Antibody Fv variants against an acyl carrier protein

The target was an acyl carrier protein from Actinomycetes.

Target sequence: MRTEHTNVSDHTAALIEIWCEVLEEADLDETSDLFENGATSLDVLKIVARVYDVLGVDLRPREVFTHASPQSLLAYIETSHA

Starting Fv, with the heavy chain (HC) and light chain (LC) each numbered sequentially: VH: QVQLQESGPGLVKPSETLSLTCTVSGFSISVIQLHWVRQAPGKGLEWLGVIFGWGRTFYNTPFTSRLTISVDTSKNQFSLKLSSVTAADTAVYYCARFRVYHPGHWGQGTLVTVSS VL: EIVLTQSPDFQSVTPKEKVTITCRASQSVRNSLHWYQQKPDQSPKLLIKHATTLLSGIPSRFSGSGSGTDFTLTINSLEAEDAATYYCQQNKSFPPTFGQGTKLEIK

In silico complex, binder last:
Amino acid sequence: MRTEHTNVSDHTAALIEIWCEVLEEADLDETSDLFENGATSLDVLKIVARVYDVLGVDLRPREVFTHASPQSLLAYIETSHA
Amino acid sequence: QVQLQESGPGLVKPSETLSLTCTVSGFSISVIQLHWVRQAPGKGLEWLGVIFGWGRTFYNTPFTSRLTISVDTSKNQFSLKLSSVTAADTAVYYCARFRVYHPGHWGQGTLVTVSS
Amino acid sequence: EIVLTQSPDFQSVTPKEKVTITCRASQSVRNSLHWYQQKPDQSPKLLIKHATTLLSGIPSRFSGSGSGTDFTLTINSLEAEDAATYYCQQNKSFPPTFGQGTKLEIK
Repeated sequence: MRTEHTNVSDHTAALIEIWCEVLEEADLDETSDLFENGATSLDVLKIVARVYDVLGVDLRPREVFTHASPQSLLAYIETSHA
Repeated sequence: QVQLQESGPGLVKPSETLSLTCTVSGFSISVIQLHWVRQAPGKGLEWLGVIFGWGRTFYNTPFTSRLTISVDTSKNQFSLKLSSVTAADTAVYYCARFRVYHPGHWGQGTLVTVSS
Repeated sequence: EIVLTQSPDFQSVTPKEKVTITCRASQSVRNSLHWYQQKPDQSPKLLIKHATTLLSGIPSRFSGSGSGTDFTLTINSLEAEDAATYYCQQNKSFPPTFGQGTKLEIK
């Protein structure tokens, strides 16, 4: 399990790459909404798993559903786990 | 500054394995998405595959049986292996970063010739 | 797979003329369309990202337009050093793909 903490820009970069991996797109950014980019319920589960593997944060699928861009999810994580 | 540098043998015999390394400097590869592209002499650009810094890969369909892309994070290196090569695999091979928040970064390319 | 078709394949042009190169995508790539310049024996160099954004250090005579499926690269006053092959590239979905290229030569 990866539990290391990095600065905000490193976490944003990691979430963007997770989005790219799961959605199979090379050109996403911190504002890219999963569902505007065609994500399914299965993709949400992949996001939850990858966020745990890469950032060590244990999210519920609803939290990803509600905060569906890298930027919004990170903001939620930072306010909810402070 | 970010730099990508391809390296490997310039000549490979038919039926053998082409093996290349891309060394990354000025950037952490743990959160990088690195692409391999090749260009046969006088031809256009052909995407081969991508690797994420944590090891996930996607390959272009024609290459799925012959291509392996890997990462060694301790060396800041990515590798490409293409097995069972023929003359059709003669090309300049590039590693590249396609995410464009900074200027797109391509290595200088390395020519690999497949010949007896 | 998203096919990108450039036009023209080749153009011989006089310095100071306006040059227009088009790229048509087989399905929408939104704004995930990028333009590269490649000179002989060099790697591709990114000129324009996300259809319209000019990279730092690229001369202002270069511009890009379009979204979705139809895109244009414009060189408003061609310089001799602009002789090169130009490629469009989409990063909307894997596999990323490139147009076949447009070669510009100085007349």

All structures and changes in binding reported here were predicted by computation, and none was measured.

Step 1 made the replacement HC Gln33→Ser in CDR-H1. Against the starting design, the variant won on predicted affinity. The glutamine had formed a hydrogen bond to Glu17, on a target helix. Serine kept that bond and added one involving the backbone, although LC Arg30 lost its bond to target Asn37. The shorter side chain may have let the loop settle closer to the helix. This variant became the working design.

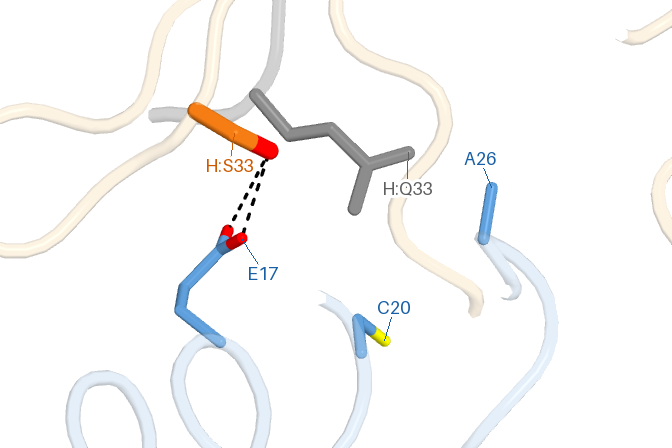
HC Gln33→Ser beside target Glu17, Cys20 and Ala26, with the old side chain in gray, the new one in orange and the target residues in blue. Throughout, dashed lines are the polar contacts of just the one model drawn; a bond that most other predictions lack is treated as absent in the text.

Step 2 checked HC Ile32→His, HC Ser33→Val, LC His50→Asn and LC Asn91→Tyr in silico, and the set looked like a large downgrade in binding. The variant could not be placed reliably on the target. Valine lacks a hydroxyl to offer target Glu17, and tyrosine may have been too bulky where LC Asn91 had rested against target Ala26 and Asp27. No single replacement could be blamed, and all were dropped.

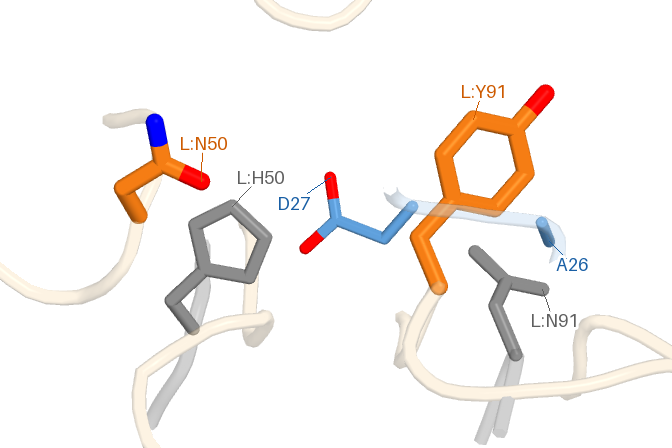
LC Asn91→Tyr and LC His50→Asn, with target Ala26 and Asp27.

Step 3 combined HC Val31→Met, HC Ser33→Tyr, HC Tyr101→Lys and LC Lys92→Tyr. Modeling suggested that the binder lost much of its affinity, and no trustworthy complex emerged. The old side chains had supplied hydrogen bonds from HC Ser33 to target Glu17 and from HC Tyr101 to target Glu30, plus a salt bridge from LC Lys92 to target Glu25. Disturbing them all at once was plausibly too costly. The working design stood.

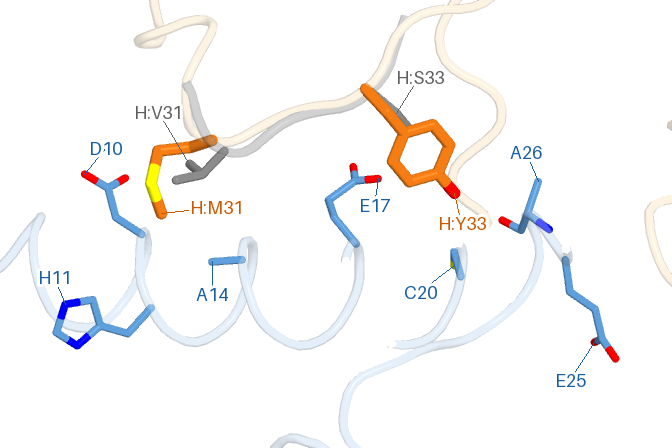
HC Ser33→Tyr and HC Val31→Met, superimposed on the earlier design's pose near target Asp10, Ala14, Glu17 and Cys20.

Step 4 introduced HC Ser33→Arg, HC Tyr101→Phe and LC Asn91→Asp. With these, the complex was expected to be less stable. The arginine formed a salt bridge with target Glu17, but phenylalanine gave up the tyrosine's hydrogen bond to target Glu30. The new aspartate put a negative charge beside target Asp27, which also lost its bond to LC His34. Repulsion was a reasonable suspect, though it was not tested alone. The set was discarded.

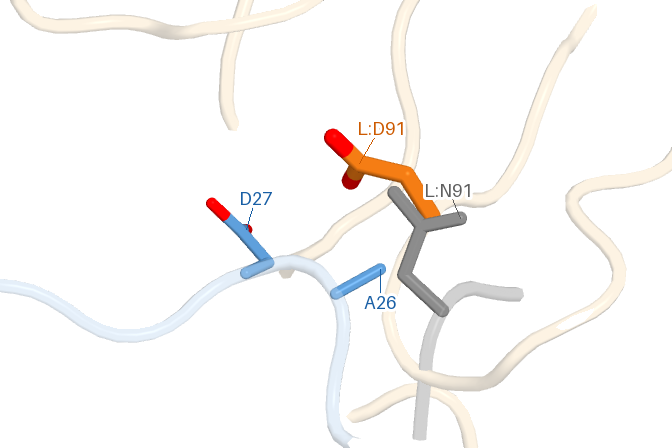
LC Asn91→Asp next to target Ala26 and Asp27.

Step 5 tried LC Phe94→Val in CDR-L3, and the variant beat the working design on predicted affinity. Valine preserved the backbone-to-backbone hydrogen bond and the packing with Glu24 in the target loop, and also touched target Glu25. Elsewhere, HC Tyr101 gained a hydrogen bond to target Glu17. A compact side chain may have fitted this version of CDR-L3 more easily. Valine was carried forward.

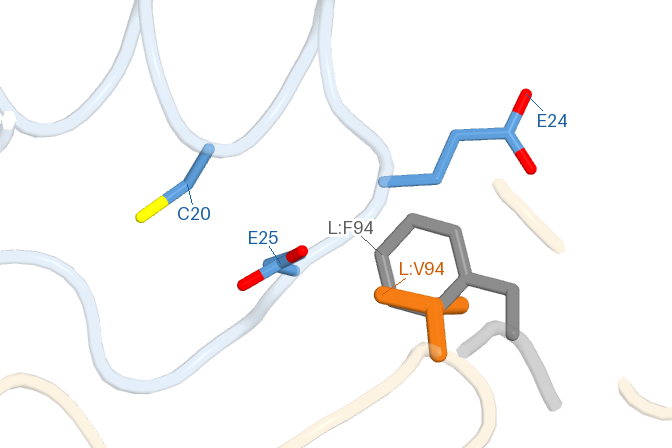
LC Phe94→Val, with target Cys20, Glu24 and Glu25.

Step 6 checked LC Ser32→Trp in CDR-L1, which looked like a severe downgrade in computed binding. The serine had sat against target Asp27 and hydrogen-bonded to it, whereas the tryptophan variant had no dependable binding geometry. The indole probably could not fit where a small hydroxyl had met the carboxylate. Serine stayed.

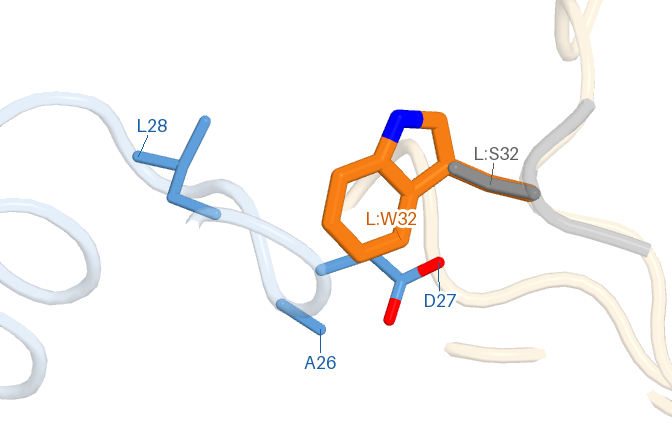
LC Ser32→Trp, overlaid on the earlier design's pose beside target Ala26, Asp27 and Leu28.

In step 7, modeling suggested that upon LC Asn91→Thr the binder lost a great deal of affinity. Threonine maintained the backbone bonds to target Ala26 and Asp27 and even added a hydrogen bond to the latter. However, LC His34 lost its bond to that aspartate, and HC Val100 lost contact with target Asp29. These indirect losses may have mattered, but they did not readily explain so large a drop. The replacement was set aside.

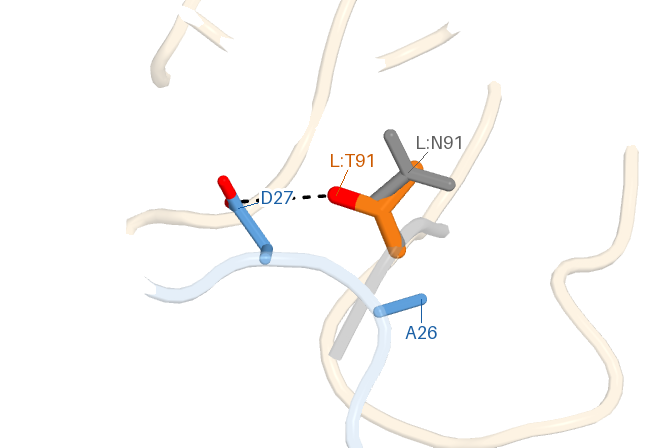
LC Asn91→Thr beside target Ala26 and Asp27.

Step 8 brought together HC Ile32→His, HC Arg56→Lys and LC Val94→Phe, and the resulting complex was predicted to be less stable. The histidine only grazed the target, as isoleucine had, and lysine lay against target Glu21 just as arginine had. Phenylalanine added contact with target Ala26, while HC Val100 came away from target Asp27 and Asp29. The result agreed with step 5 without isolating LC position 94, and the working design was unchanged.

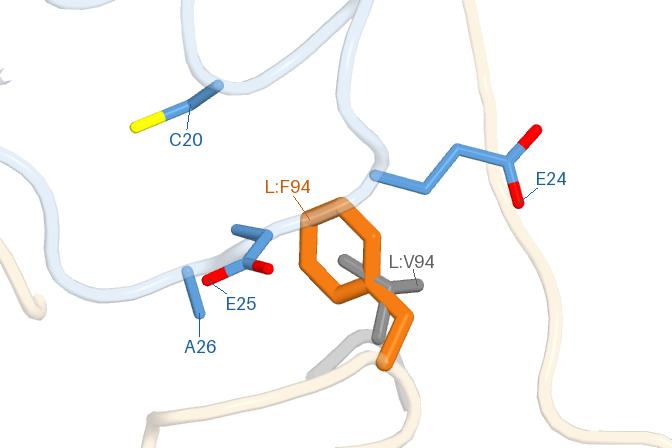
LC Val94→Phe, with target Glu24, Glu25 and Ala26.

Step 9 combined HC Arg56→Lys, HC Val100→His and LC Asn91→Thr. Against the working design, this variant won on predicted affinity. In CDR-H3, valine had only packed along target Asp27, Leu28 and Asp29, whereas histidine hydrogen-bonded to both aspartates and to the Asp27 backbone. The lysine still met target Glu21 and the threonine kept the backbone bonds, though HC Arg99 lost its salt bridge to target Glu17. A polar partner for the acidic loop may explain why threonine was now tolerated, but the credit belonged to the set. All three were kept.

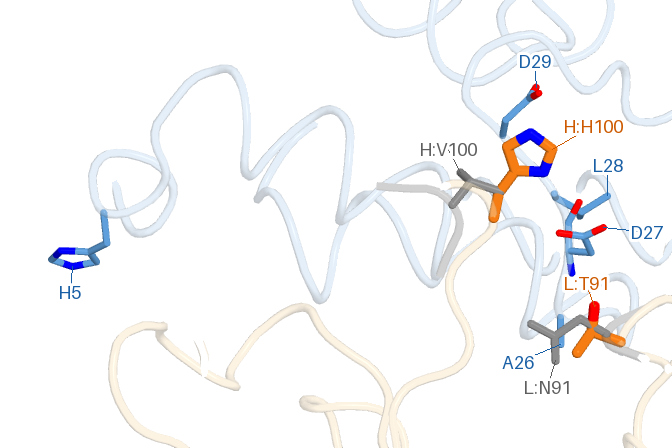
HC Val100→His and LC Asn91→Thr along target Ala26, Asp27, Leu28 and Asp29.

Step 10 checked LC Val94→Phe alone in silico, and it looked like a large downgrade in binding. The ring reached target Ala26, but the backbone bond to target Glu24 disappeared, as did the bond from HC His100 to the backbone of target Asp27. Extra packing and a restored salt bridge from HC Arg99 to target Glu17 apparently did not make up for these losses. Valine remained.

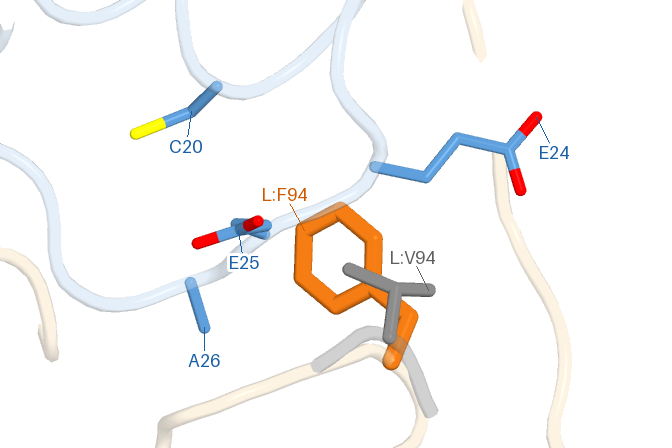
LC Val94→Phe near target Cys20, Glu24, Glu25 and Ala26.

Step 11 made HC His102→Asp, LC Ser93→Lys, LC Val94→Phe and LC Pro96→Leu. Modeling suggested that the binder gained affinity. Where serine had only brushed the target, LC Lys93 bonded to the backbone of target Leu23. LC Leu96 packed against target Ala26, whereas proline had made no lasting contact. This time phenylalanine reached that alanine while keeping the backbone bond to target Glu24. HC position 102 had no steady contact before or after, and HC Ser33 and HC His100 each lost a hydrogen bond involving backbone atoms. The altered CDR-L3 neighbors may have helped accommodate the ring, though no replacement was isolated. All four entered the working design.

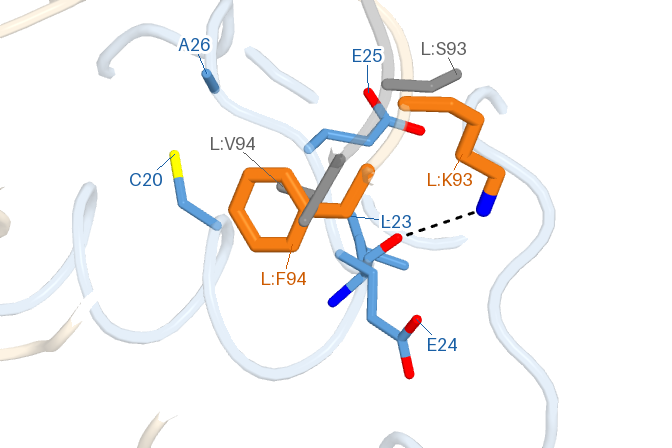
LC Val94→Phe and LC Ser93→Lys, with target Leu23, Glu24, Glu25 and Ala26.

Step 12 introduced HC Val31→Lys, with which the complex was expected to be about as stable as before. Lysine kept valine's contact with target Ala14 and extended to target Val54. It formed no salt bridge, which may be why the charge brought no benefit. Valine was retained.

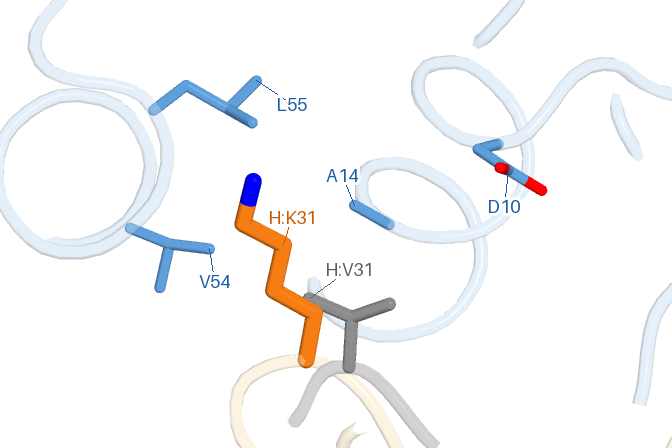
HC Val31→Lys among target Asp10, Ala14, Val54 and Leu55.

In step 13, the HC Tyr101→Gly variant roughly tied with the working design on predicted affinity. Tyrosine had lain against target Asp29 and Glu30 and hydrogen-bonded to the latter. Glycine made no lasting contact, but HC His100 regained its bond to the backbone of target Asp27. Either that compensated or the tyrosine had contributed little. The replacement was not adopted.

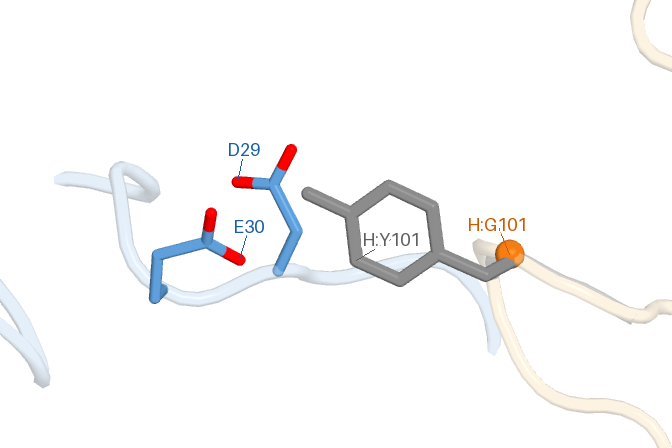
HC Tyr101→Gly beside target Asp29 and Glu30.

Step 14 checked HC Val31→Ile in silico, and it looked like a wash. Isoleucine still touched target Ala14 and added target Asp10. A nonpolar group meeting a charged residue presumably offered little, and valine stayed.

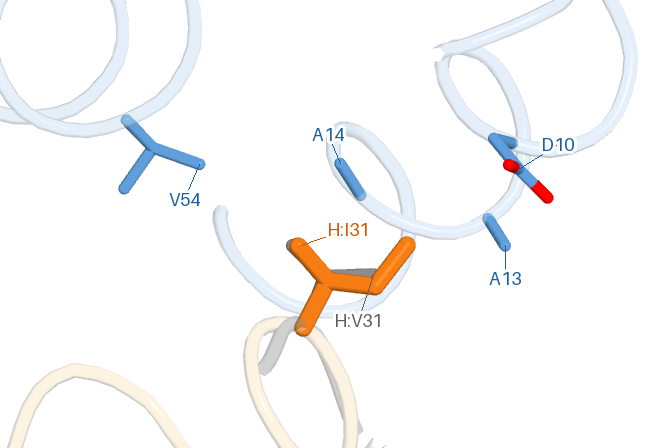
HC Val31→Ile, with target Asp10, Ala13, Ala14 and Val54.

In step 15, modeling suggested that upon LC Thr91→Ser the binder retained its affinity. Both residues made the same backbone-to-backbone bonds with target Ala26 and Asp27, so the threonine methyl group appeared dispensable. The working design kept threonine.

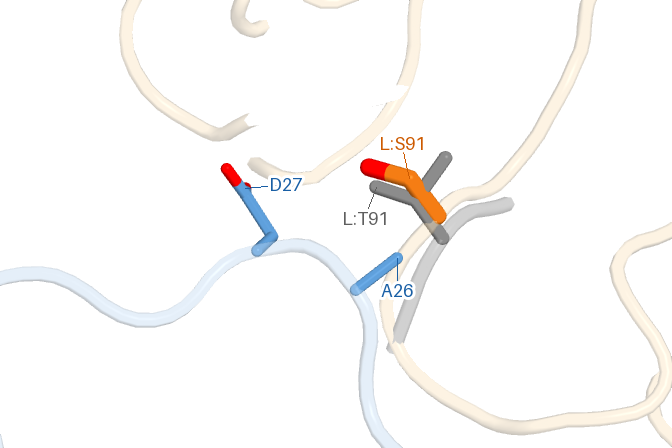
LC Thr91→Ser next to target Ala26 and Asp27.

Step 16 made HC Val31→Met, which was predicted to leave the stability of the complex about the same. Methionine held the contact with target Ala14 and stretched to target Val54 and Leu55. As with lysine and isoleucine, longer reach brought no advantage, suggesting a permissive position. It was not carried forward.

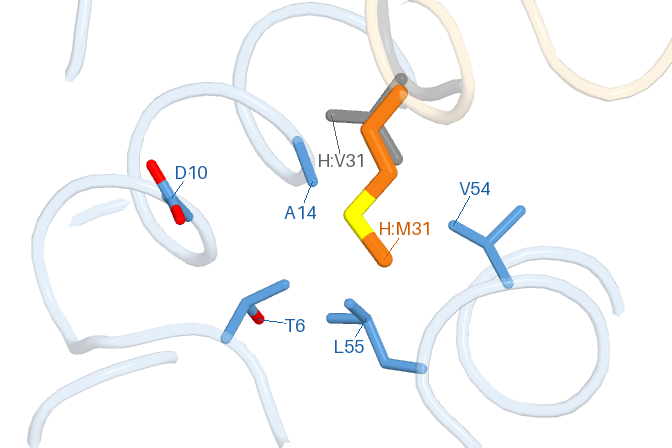
HC Val31→Met near target Ala14, Val54 and Leu55.

Step 17 tried HC Trp54→Asp in CDR-H2, and the variant lost to the working design on predicted affinity. Tryptophan had covered the helical target residues Glu17, Ile18, Glu21, Arg50 and Val54, with a hydrogen bond to Glu21. Aspartate gained a salt bridge to target Arg50 but gave up most of that packing and placed a like charge near target Glu21. HC Phe52 and HC Phe58 also lost contacts. The ion pair seemed a poor trade for the broad ring, and tryptophan stayed.

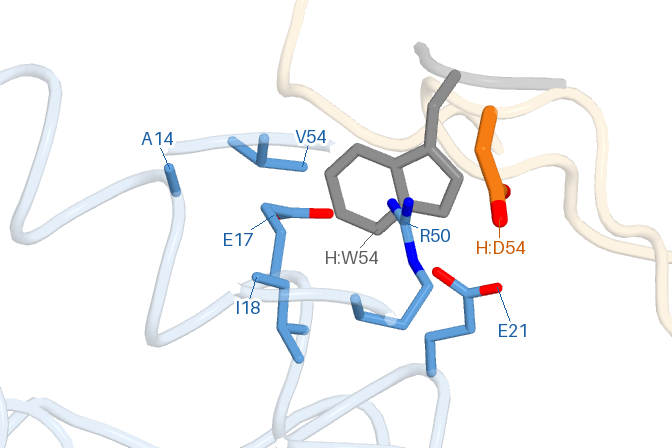
HC Trp54→Asp among target Glu17, Ile18, Glu21, Arg50 and Val54.

Step 18 checked LC Lys92→Arg, and computed binding looked essentially unchanged. Either side chain formed the salt bridge with target Glu25, suggesting that charge mattered more than shape here. Lysine was retained.

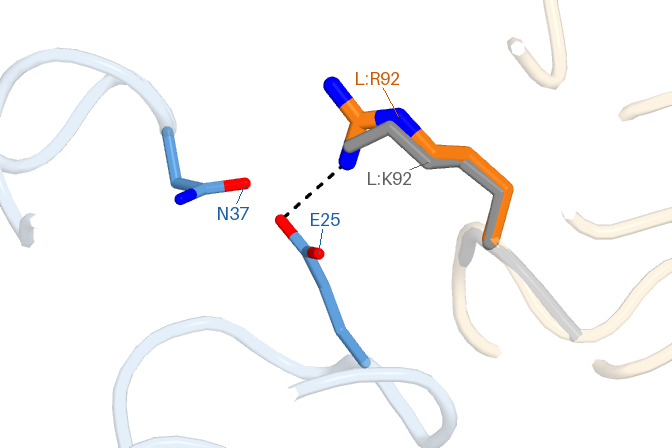
LC Lys92→Arg, with target Glu25 and Asn37.

The best design overall was the one from step 11, predicted to bind far better than the start. It carried HC Gln33→Ser, Arg56→Lys, Val100→His and His102→Asp, along with LC Asn91→Thr, Ser93→Lys and Pro96→Leu. LC position 94 had returned to phenylalanine.

Final sequence: VH: QVQLQESGPGLVKPSETLSLTCTVSGFSISVISLHWVRQAPGKGLEWLGVIFGWGKTFYNTPFTSRLTISVDTSKNQFSLKLSSVTAADTAVYYCARFRHYDPGHWGQGTLVTVSS VL: EIVLTQSPDFQSVTPKEKVTITCRASQSVRNSLHWYQQKPDQSPKLLIKHATTLLSGIPSRFSGSGSGTDFTLTINSLEAEDAATYYCQQTKKFPLTFGQGTKLEIK

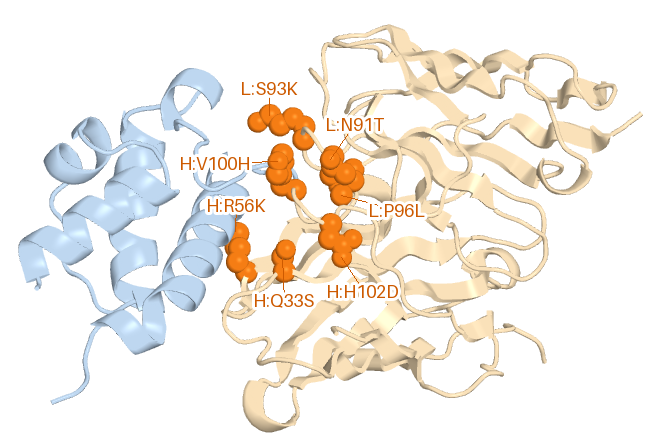
The whole final complex, with the target in pale blue, the binder in pale orange and the side chains that differ from the start as orange spheres.

On the target's helices, the predictions favored aromatic cover with a small polar neighbor. HC Trp54, flanked by HC Phe52 and Phe58, covered the surface around target Glu21, while HC Ser33 hydrogen-bonded to target Glu17 and HC Arg97 paired with its charge. Extra reach at HC position 31 added nothing, and the ring at HC position 101 was dispensable in the final setting.

Along the acidic target loop from Glu24 to Glu30, the predictions favored backbone pairing through LC positions 91 and 94, a positive side chain at LC position 92, and hydrogen-bond donors around target Asp27, supplied by LC Ser32, LC His50 and HC His100. Side-chain choices depended on their neighbors. Threonine or serine served at LC position 91 in designs carrying HC His100 and Lys56, although threonine introduced alone had fared badly. Valine was preferred at LC position 94 until phenylalanine arrived in the set containing LC Lys93 and Leu96.

The predictions disfavored bulk at LC position 32 and an acid in place of HC Trp54. Less certainly, since the evidence came from combined replacements, they also disfavored large residues at HC position 33 and a bulky or acidic residue at LC position 91.